The target was a PadR family transcriptional regulator from Deinococcus: MNTREQLRLLILAVLERQPEHGYAIAQAIKARSDGLLNAREGTLYPALHALEAEGMVESHEHEIGGRVRREYRLTQKGGGALAKSRRQWEQQVRAVGAVIGGRYESQRMAGAGHAGPARRGHGPRQGRHAGPLAGRGSG

The starting design was a 75-residue helical minibinder: SEEEEKIEEAQNDLFDAKMLVYRTDDPEELKREAKKRIREIREFAKDLSPKVRRAIERALEDVEELVREKARRLQ

The two are predicted to dock like this:
């Protein structure tokens, strides 16, 4: 998954929780990643524009305090794309982990169950009760 | 604080103005709509502290430059 595809996945994941204004999308990516990921403006504008042109997100303007603001939301098509991209990302994470972990996997198979908690998403994610993350600061 | 909330509102407005510049391909529409948004942000910022107003004005100058550059390319 290249950097452009990664940013698209992140935008869709933010909008899955709720509609957001464009600046808030960037802030949500940074906050949810504990500052490790930053959607730069030069890459975020084209990504949002492309997602809207492809029908993955839609936007509309509404007034707040006498000013017009544009809110983005996930479409049904965008939800499907998110689910597919999330599965592909999960496969990549597992593949990289298997290579990096090397011999660790053999030792863990002997002594531990790998039937993870039921919390593992494998298809539609329906706002599962992940709980708030501690240390999720805006700063 | 109330000023911090207003700063965040201005940042959202600035984002929308830059997005408008990016997505608008008609030069007369671009000039008209961007000028309107810039004016609204400038008016919103009048009641903010001088330091914040200066920061917002610098950001608006950047938007104005983006508008001029794109309008020139679209002609």
């Amino acid at each position: 998954m290249n950097t452009r595809e990664q940013l698209r996945l992140l935008i869709l994941a933010v909008l899955e929780r709720q509609p957001e204004h464009g600046y808030a999308i960037a802030q949500a990516i940074k906050a949810r990643s504990d500052g490790l990921l930053n959607a730069r403006e030069g890459t975020l504008y084209p990504a949002l524009h492309a997602l809207e042109a492809e029908g993955m997100v839609e936007s509309h303007e509404h007034e707040i305090g006498g000013r017009v603001r544009r809110e983005y939301r996930l479409t049904q098509k965008g939800g499907g794309a998110l689910a597919k991209s999330r599965r592909q990302w999960e496969q990549q994470v597992r593949a990289v982990g298997a290579v990096i972990g090397g011999r660790y996997e053999s030792q863990r198979m002997a002594g531990a169950g790998h039937a993870g908690p039921a919390r593992r998403g494998h298809g539609p994610r329906q706002g599962r009760h992940a709980g708030p993350l501690a240390g999720r600061g805006s700063g | 604080s109330e000023e911090e909330e207003k700063i965040e509102e201005a940042q959202n407005d600035l984002f929308d103005a830059k997005m408008l510049v990016y997505r608008t391909d008609d030069p007369e529409e671009l000039k008209r709509e961007a000028k309107k948004r810039i004016r609204e942000i400038r008016e919103f910022a009048k009641d903010l502290s001088p330091k914040v107003r200066r920061a917002i004005e610098r950001a608006l100058e950047d938007v104005e430059e983006l508008v001029r550059e794109k309008a020139r390319r679209l002609q």

The site had two parts. The target's helices presented a largely aromatic surface around Tyr23, Tyr45 and His49, with acidic Glu41 nearby, while its strands carried basic Arg67, Arg69 and Arg70. Binder helix 1 spanned both parts, and helix 2 added contacts with the strands.

All structures and outcomes here are computed predictions, and none has been tested experimentally. Each variant was made from the best design up to that point, called the parent, and compared with it.

## Variant 1: Asn12Gln

Asn12Gln lengthened a helix 1 amide that lay against target Tyr23 and Arg69. Built from the starting design, the variant was predicted to be the stronger binder. Gln12 kept both contacts, reached target His21 and hydrogen-bonded to Arg69, probably because the extra methylene gave the amide more reach. The edit was kept.

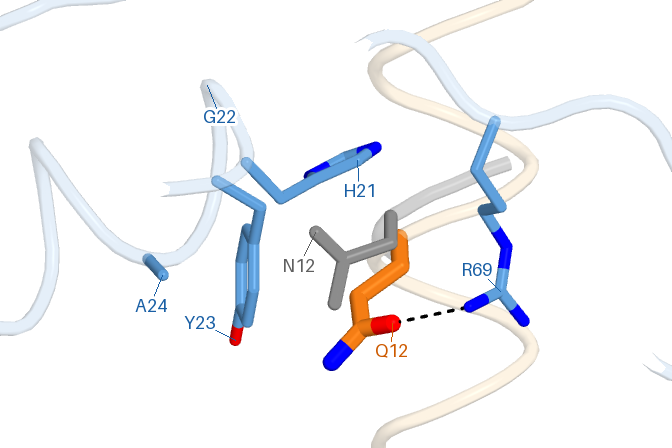
Asn12Gln near target His21, Tyr23 and Arg69, with the old side chain in gray, the new one in orange and target residues in blue. Dashes in these pictures mark polar contacts in a single prediction; the description keeps to bonds found in a majority of the models.

## Variant 2: Asp13Ser

Asp13Ser replaced a helix 1 carboxylate that formed salt bridges with target Arg67 and Arg69. In the model, the variant engaged the target less strongly than the parent did. Ser13 made only a hydrogen bond to Arg67, and a neutral hydroxyl was likely a poor substitute for a negative charge beside two arginines. Asp13 stayed.

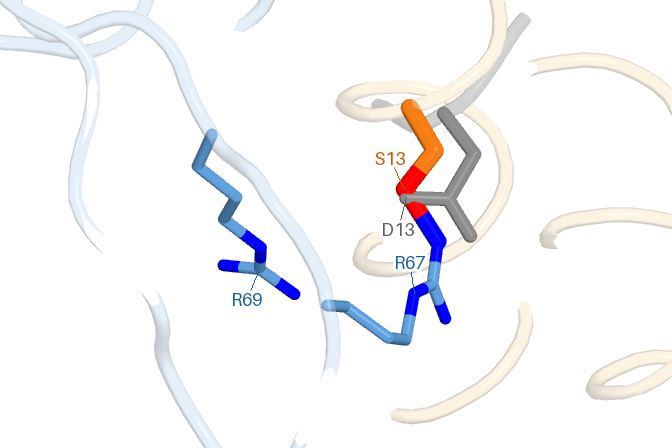
Asp13Ser with target Arg67 and Arg69.

## Variant 3: Phe15Glu, Arg37Leu, Ala59Leu

Phe15Glu changed a helix 1 ring nestled among target Gly22, Tyr23, Leu44 and Tyr45. Arg37Leu replaced a helix 2 residue that paired with target Glu61 and hydrogen-bonded to the Val68 backbone, while Ala59Leu lay off the interface in helix 3. The variant was predicted to bind far worse and was dropped. It could not be placed reliably on the target, so its contacts were unknown. A charge in the ring's largely nonpolar seat was a plausible cause, although the other edits may have contributed.

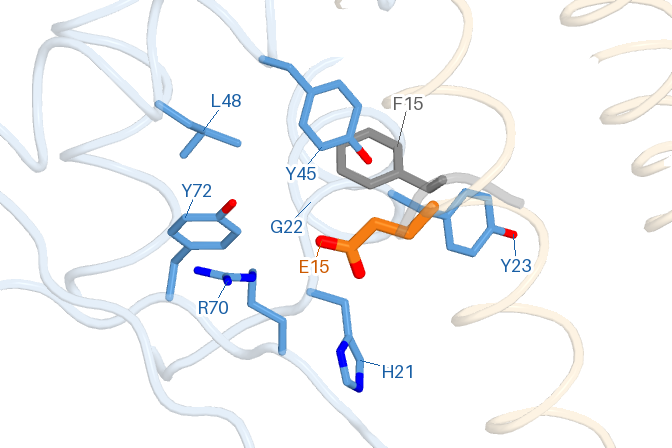
Phe15Glu with target Gly22, Tyr23, Tyr45 and Leu48.

## Variant 4: Lys18Ala

Lys18Ala shortened a helix 1 side chain that formed a salt bridge with target Glu41 and leaned on Tyr45. Compared with its parent, the variant was computed to be a much weaker binder. Ala18 still touched Tyr45, and binder Tyr22 gained a backbone hydrogen bond with target His49, but the salt bridge was gone. That charge pair was probably the lysine's main contribution, and Lys18 was retained.

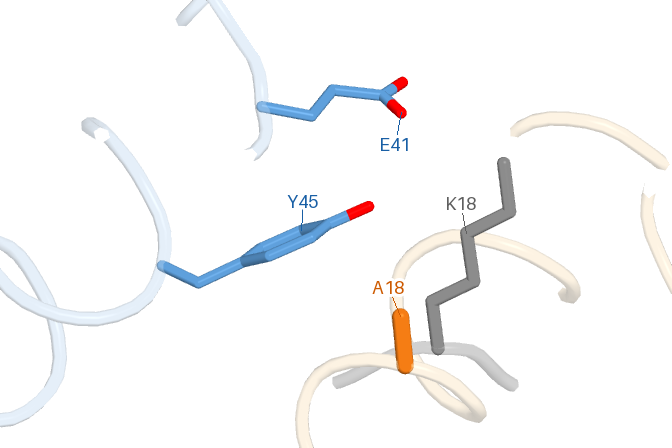
Lys18Ala with target Glu41 and Tyr45.

## Variant 5: Asp13Pro, Asp16Glu

Asp13Pro replaced the partner of target Arg67 and Arg69, and Asp16Glu lengthened a helix 1 residue hydrogen-bonded to the target's Arg70 backbone. The variant was predicted to engage the target less strongly than the parent. Pro13 made no lasting contact, Glu16 switched to the backbone of target Gly22, and binder Glu8 gained a hydrogen bond to target Tyr23. The lost salt bridges, proline's tendency to disrupt helices and the shift at position 16 were all possible causes. Neither edit was kept.

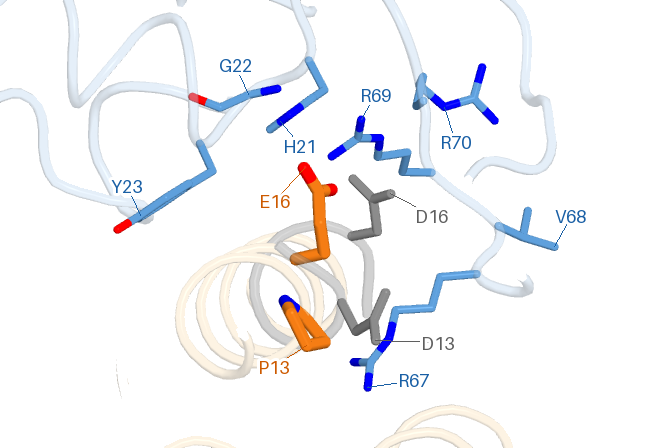
Asp13Pro and Asp16Glu with target Gly22, Arg67, Arg69 and Arg70.

## Variant 6: Phe15Met

Phe15Met put a flexible hydrophobic chain in place of the ring touching target Gly22, Tyr23, Leu44 and Tyr45. The modelled interface bound far worse. Met15 touched the same residues, and binder Met19 even reached target Leu48, so the contacts did not explain the drop. A flat, rigid ring may have fitted the neighbouring tyrosines better. Phe15 stayed.

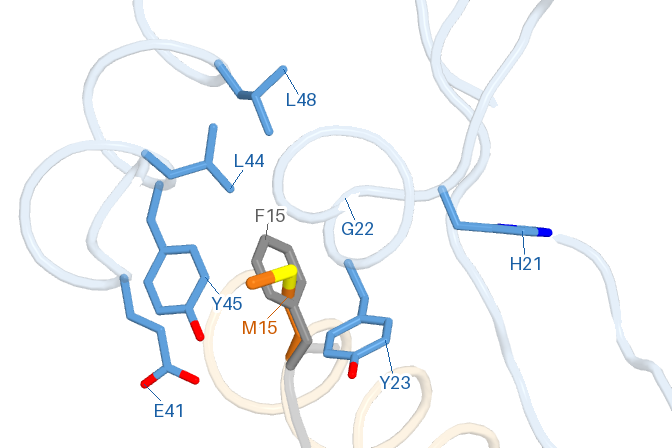
Phe15Met with target Gly22, Tyr23, Leu44 and Tyr45.

## Variant 7: Tyr22Phe, Glu40Ala

Tyr22Phe removed the hydroxyl from a helix 1 ring resting on target Tyr45, Pro46 and His49. Glu40Ala trimmed a helix 2 residue that only grazed target Gly66 and Arg67. Of parent and variant, the variant was predicted to be the stronger binder. Both positions kept the same contacts, leaving the cause unclear. A less polar ring may have suited that patch, or alanine may have steadied helix 2. Both edits were carried forward.

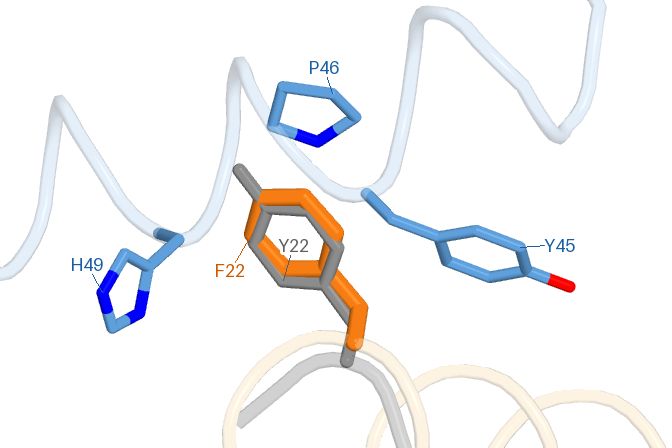
Tyr22Phe with target Tyr45, Pro46 and His49.

## Variant 8: Phe22Tyr, Ala40Asn

Phe22Tyr restored the hydroxyl beside target Tyr45, Pro46 and His49, and Ala40Asn changed the residue brushing target Gly66 and Arg67. As modelled, the variant engaged the target less strongly than the parent did. Tyr22 kept the ring's contacts, whereas Asn40 had no persistent ones. This agreed with variant 7, but the two positions again changed together and their effects could not be separated. The parent was retained.

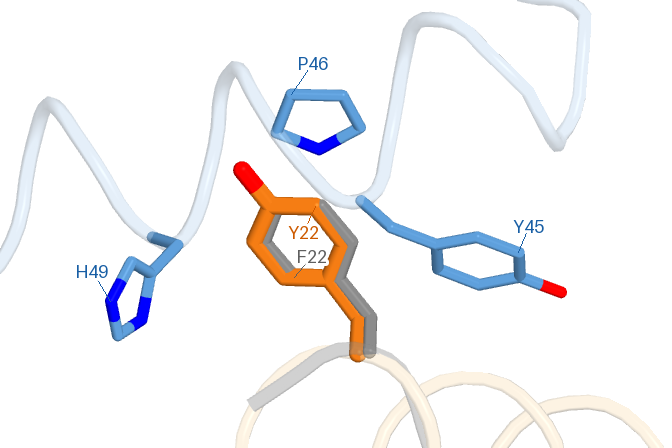
Phe22Tyr with target Tyr45, Pro46 and His49.

## Variant 9: Phe15Asn, Lys18Tyr, Arg23Ser

Phe15Asn replaced the ring seated against target Tyr23, Tyr45 and their neighbours, and Lys18Tyr replaced the partner of target Glu41. Arg23Ser shortened a helix 1 residue that paired with target Glu52 while lying against the like-charged Arg70. Predicted binding was far worse, and the edits were discarded. No dependable bound arrangement emerged. Because single edits at binder positions 15 and 18 had each been costly, changing both probably removed much of the anchoring.

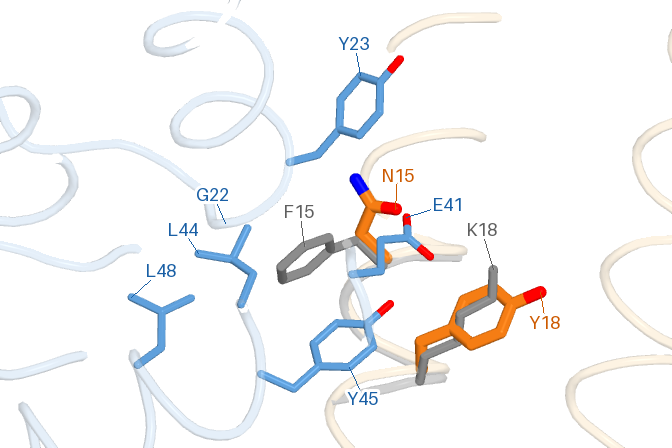
Phe15Asn and Lys18Tyr, overlaid on the parent's pose, with target Tyr23, Glu41, Leu44 and Tyr45.

## Variant 10: Gln11Lys, Ala17Val, Lys36Arg

Gln11Lys changed a helix 1 residue lying against target Tyr23. Ala17Val in helix 1 and Lys36Arg in helix 2 changed residues with no regular target contact. The resulting design was predicted to be a stronger binder than its parent, and all three edits were kept.

Lys11 still touched Tyr23, Val17 stayed off the target, and Arg36 formed a salt bridge with target Glu63. Binder Glu8 gained a hydrogen bond to target Tyr23 and binder Ala40 settled against target Gly66, while the binder lost its Phe15 contact with target Leu48 and its Arg37 hydrogen bond to target Val68. Arginine's longer reach toward Glu63 was a plausible explanation, but it was not tested alone.

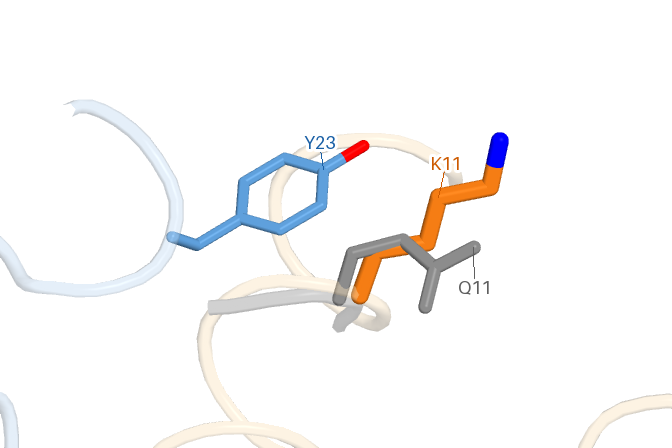
Gln11Lys with target Tyr23.

## Variant 11: Lys31Leu, Asp47Gln, Glu61Asp

Lys31Leu and Asp47Gln in helix 2, and Glu61Asp in helix 3, all changed binder residues outside the interface. The variant was predicted to engage the target about as strongly as the parent did. The new residues also stayed clear of the target, which likely explained the lack of effect. The parent was unchanged.

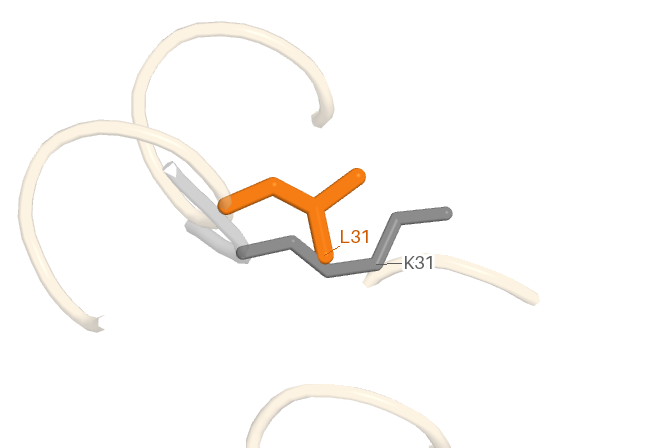
Lys31Leu, with no target residue near enough to draw.

## Variant 12: Leu20Phe, Ile56Val, Glu61Asp

Leu20Phe in helix 1 was combined with Ile56Val and Glu61Asp in helix 3, all at binder positions without sustained target contact. The computed interface bound better, and all three edits were carried forward. None of the new side chains settled on the target, although binder Phe15 gained a backbone hydrogen bond with target Tyr45. Repacking within the binder may have adjusted how helix 1 sat, but direct contacts did not single out an edit.

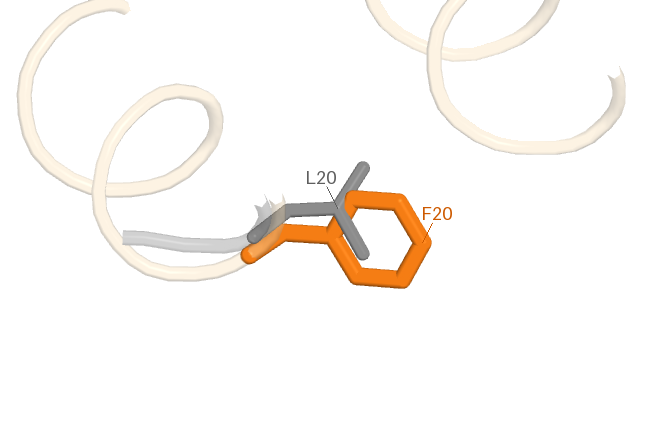
Leu20Phe, with no target residue near enough to draw.

## Variant 13: Arg23Lys, Phe44Met

Arg23Lys changed the binder residue beside target Glu52 and Arg70, and Phe44Met replaced a helix 2 ring lying on target Arg67. Against the parent, this variant was the weaker binder in the prediction. Both new residues kept those contacts, but binder Gln12 lost touch with target His21, and binder Phe15 lost its backbone hydrogen bond with target Tyr45. Flat guanidinium and phenyl groups can both stack on arginine, so either replacement may have loosened the fit. Neither was kept.

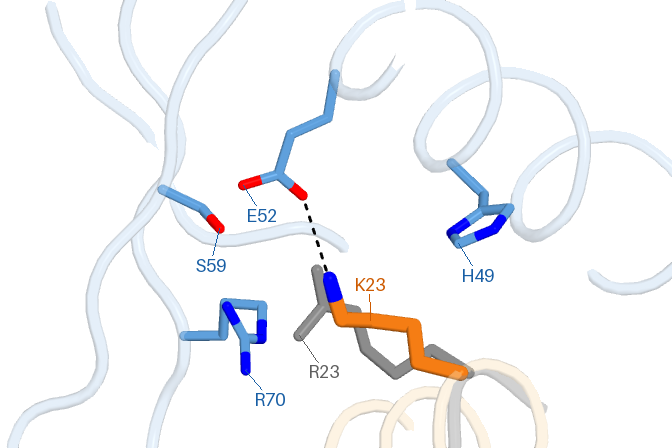
Arg23Lys with target His49, Glu52 and Arg70.

## Variant 14: Glu9Lys, Asp16Glu, Lys36-site edit Arg36Phe

Glu9Lys reversed a helix 1 charge that paired with target Arg67, at a residue that also made a backbone hydrogen bond with Arg69. Asp16Glu extended the residue touching target Arg69 and the Arg70 backbone, and Arg36Phe replaced the partner of target Glu63. In the model, the variant engaged the target far less strongly than the parent, and it was dropped.

Lys9 now placed a positive charge near Arg67 and Arg69, Phe36 left the interface, and Glu16 kept the aspartate's contacts. Binder Arg37 and Ala40 also came away from target Val68 and Gly66. Repulsion and the lost salt bridges probably acted together.

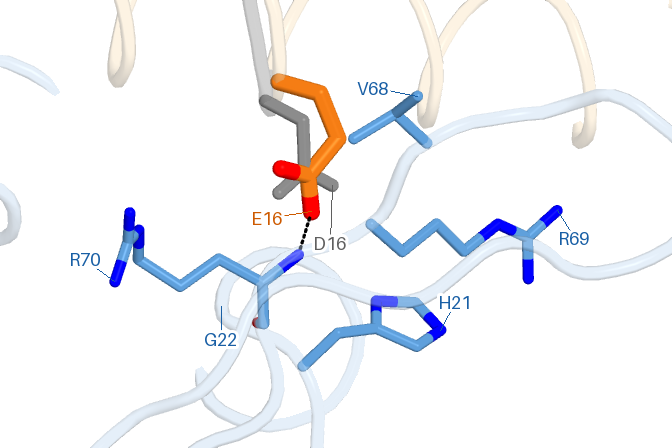
Asp16Glu with target His21, Gly22, Arg69 and Arg70.

## Variant 15: Phe15Ala

Phe15Ala removed the ring touching target Gly22, Tyr23, Glu41, Leu44 and Tyr45. The interface was predicted to bind worse, so Phe15 stayed. Ala15 kept only the Tyr23 contact and the backbone hydrogen bond with Tyr45, while binder Met19 moved from target His49 to Leu48. Lost packing was the likely cost. Methionine had caused a larger drop in an earlier parent, however, suggesting that bulk alone did not govern this position.

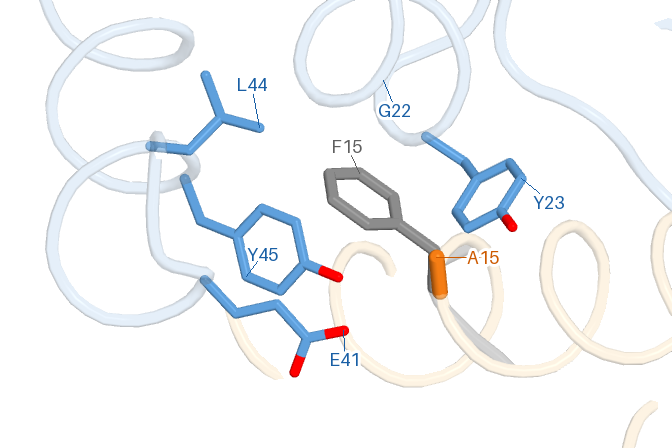
Phe15Ala with target Gly22, Tyr23, Glu41, Leu44 and Tyr45.

## Variant 16: Lys31Leu, Asp47Gln

Lys31Leu and Asp47Gln were repeated at their helix 2 positions outside the interface. Built from the newer parent, the variant was predicted to be neither a stronger nor a weaker binder. Again neither residue engaged the target, suggesting that these positions tolerated change. The edits were not adopted.

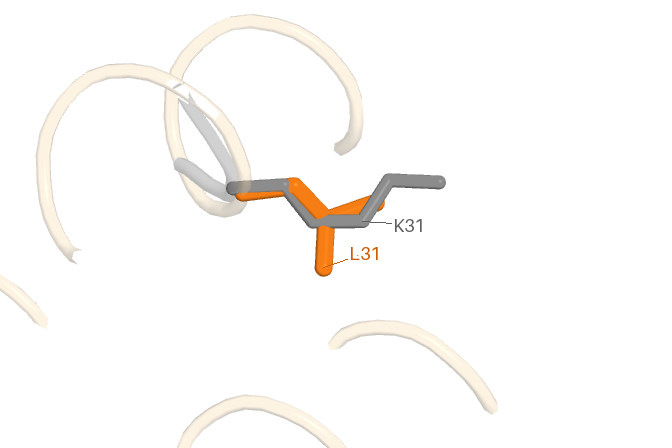
Lys31Leu, with no target residue within drawing range.

## Variant 17: Asp13Trp, Met19Lys, Arg23Tyr

Asp13Trp replaced the acid paired with target Arg67 and Arg69. Met19Lys put a charge where helix 1 rested on target Tyr45 and His49, and Arg23Tyr replaced the partner of target Glu52. The variant was computed to engage the target far less strongly than the parent and was discarded.

Trp13 lay across target Arg67, Val68 and Arg69, Lys19 kept only Tyr45, and the binder's new Tyr23 touched target Tyr45 and His49. The salt bridges from positions 13 and 23 vanished, as did the polar contacts of binder Glu8 and Glu9. The added aromatic packing apparently could not offset these combined losses.

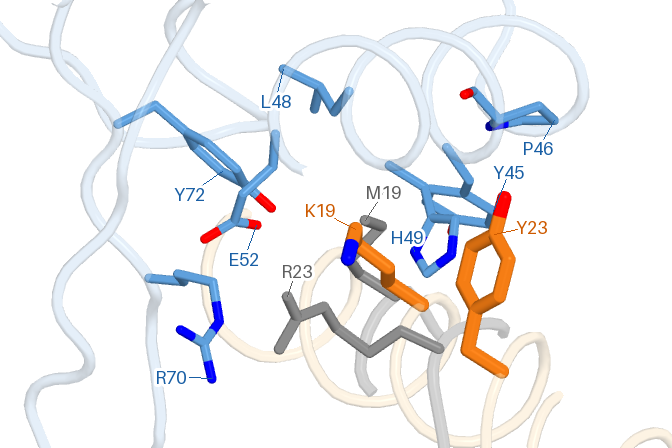
Arg23Tyr and Met19Lys with target Tyr45, His49, Glu52 and Arg70.

## Variant 18: Lys18Gln, Met19Phe

Lys18Gln neutralised the partner of target Glu41, and Met19Phe enlarged the residue on target Tyr45 and His49. For this variant, the modelled interface bound worse. Gln18 touched Tyr45 without a salt bridge, while Phe19 added target Leu48 and Tyr72 to its contacts. As in variant 13, binder Gln12 left target His21 and binder Phe15 lost its backbone hydrogen bond. The missing charge pair was a likely cause given variant 4, but the effect of Phe19 alone remained unknown. Neither edit was kept.

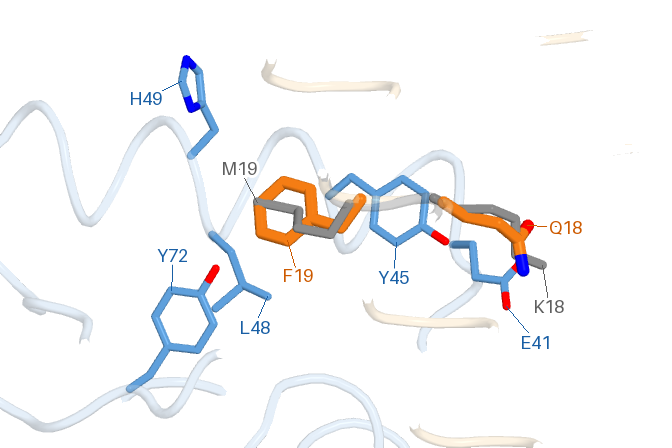
Met19Phe and Lys18Gln with target Glu41, Tyr45, Leu48, His49 and Tyr72.

## Variant 19: Glu9Ala, Phe22Val, Arg23Ser

Glu9Ala and Arg23Ser shortened the partners of target Arg67 and Glu52, respectively, and Phe22Val removed the ring on target Tyr45, Pro46 and His49. The variant was predicted to be a much weaker binder than its parent and was dropped. Ala9 kept only the backbone hydrogen bond with target Arg69, and neither Val22 nor Ser23 held a contact. Helix 1 probably lost its grip at both ends of the site, with each edit's share unresolved.

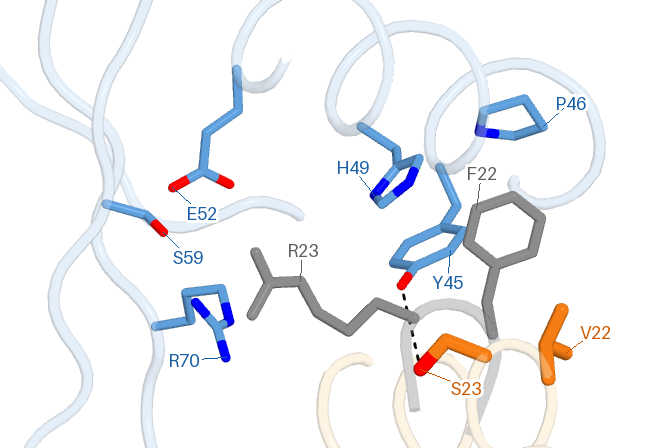
Arg23Ser and Phe22Val with target Tyr45, Pro46, His49, Glu52 and Arg70.

## The resulting design

The best design overall was variant 12: SEEEEKIEEAKQDLFDVKMFVFRTDDPEELKREAKRRIRAIREFAKDLSPKVRRAVERALDDVEELVREKARRLQ

It carried Gln11Lys, Asn12Gln, Ala17Val, Leu20Phe, Tyr22Phe, Lys36Arg, Glu40Ala, Ile56Val and Glu61Asp. It was predicted to bind far better than the starting design, and its interface was modelled with confidence.

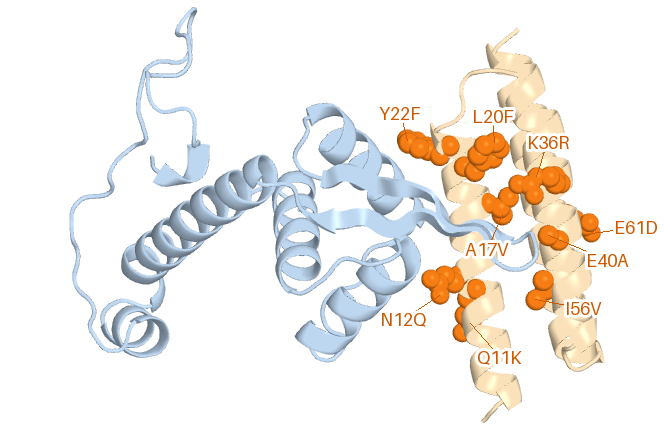
The whole final complex, with the target in pale blue, the binder in pale orange and side chains that differ from the start as orange spheres.

## What the target wanted from a binder

The predictions favored a helix 1 that matched both parts of the site. Against the target's helices, single edits supported a phenyl ring at binder position 15, beside target Tyr23 and Tyr45, and a positive charge at position 18 for target Glu41. Toward the strands, they supported an acid at position 13 for target Arg67 and Arg69, and glutamine over asparagine at position 12.

Evidence from combined edits was less direct. It favored an acid at binder position 9, hydrophobic Met19 and Phe22 over target Tyr45 and His49, and arginines at positions 23 and 36 for target Glu52 and Glu63. Binder Arg37, Ala40 and Phe44 supplied further support from helix 2, and changes away from the interface sometimes helped indirectly.

The predictions disfavored replacing binder Phe15, even with another hydrophobic residue. They also went against variants that gave up salt bridges, put a positive charge at position 9 or shrank the side chains at the ends of the contact surface. Touching more target residues did not rescue variants that had lost charge pairs.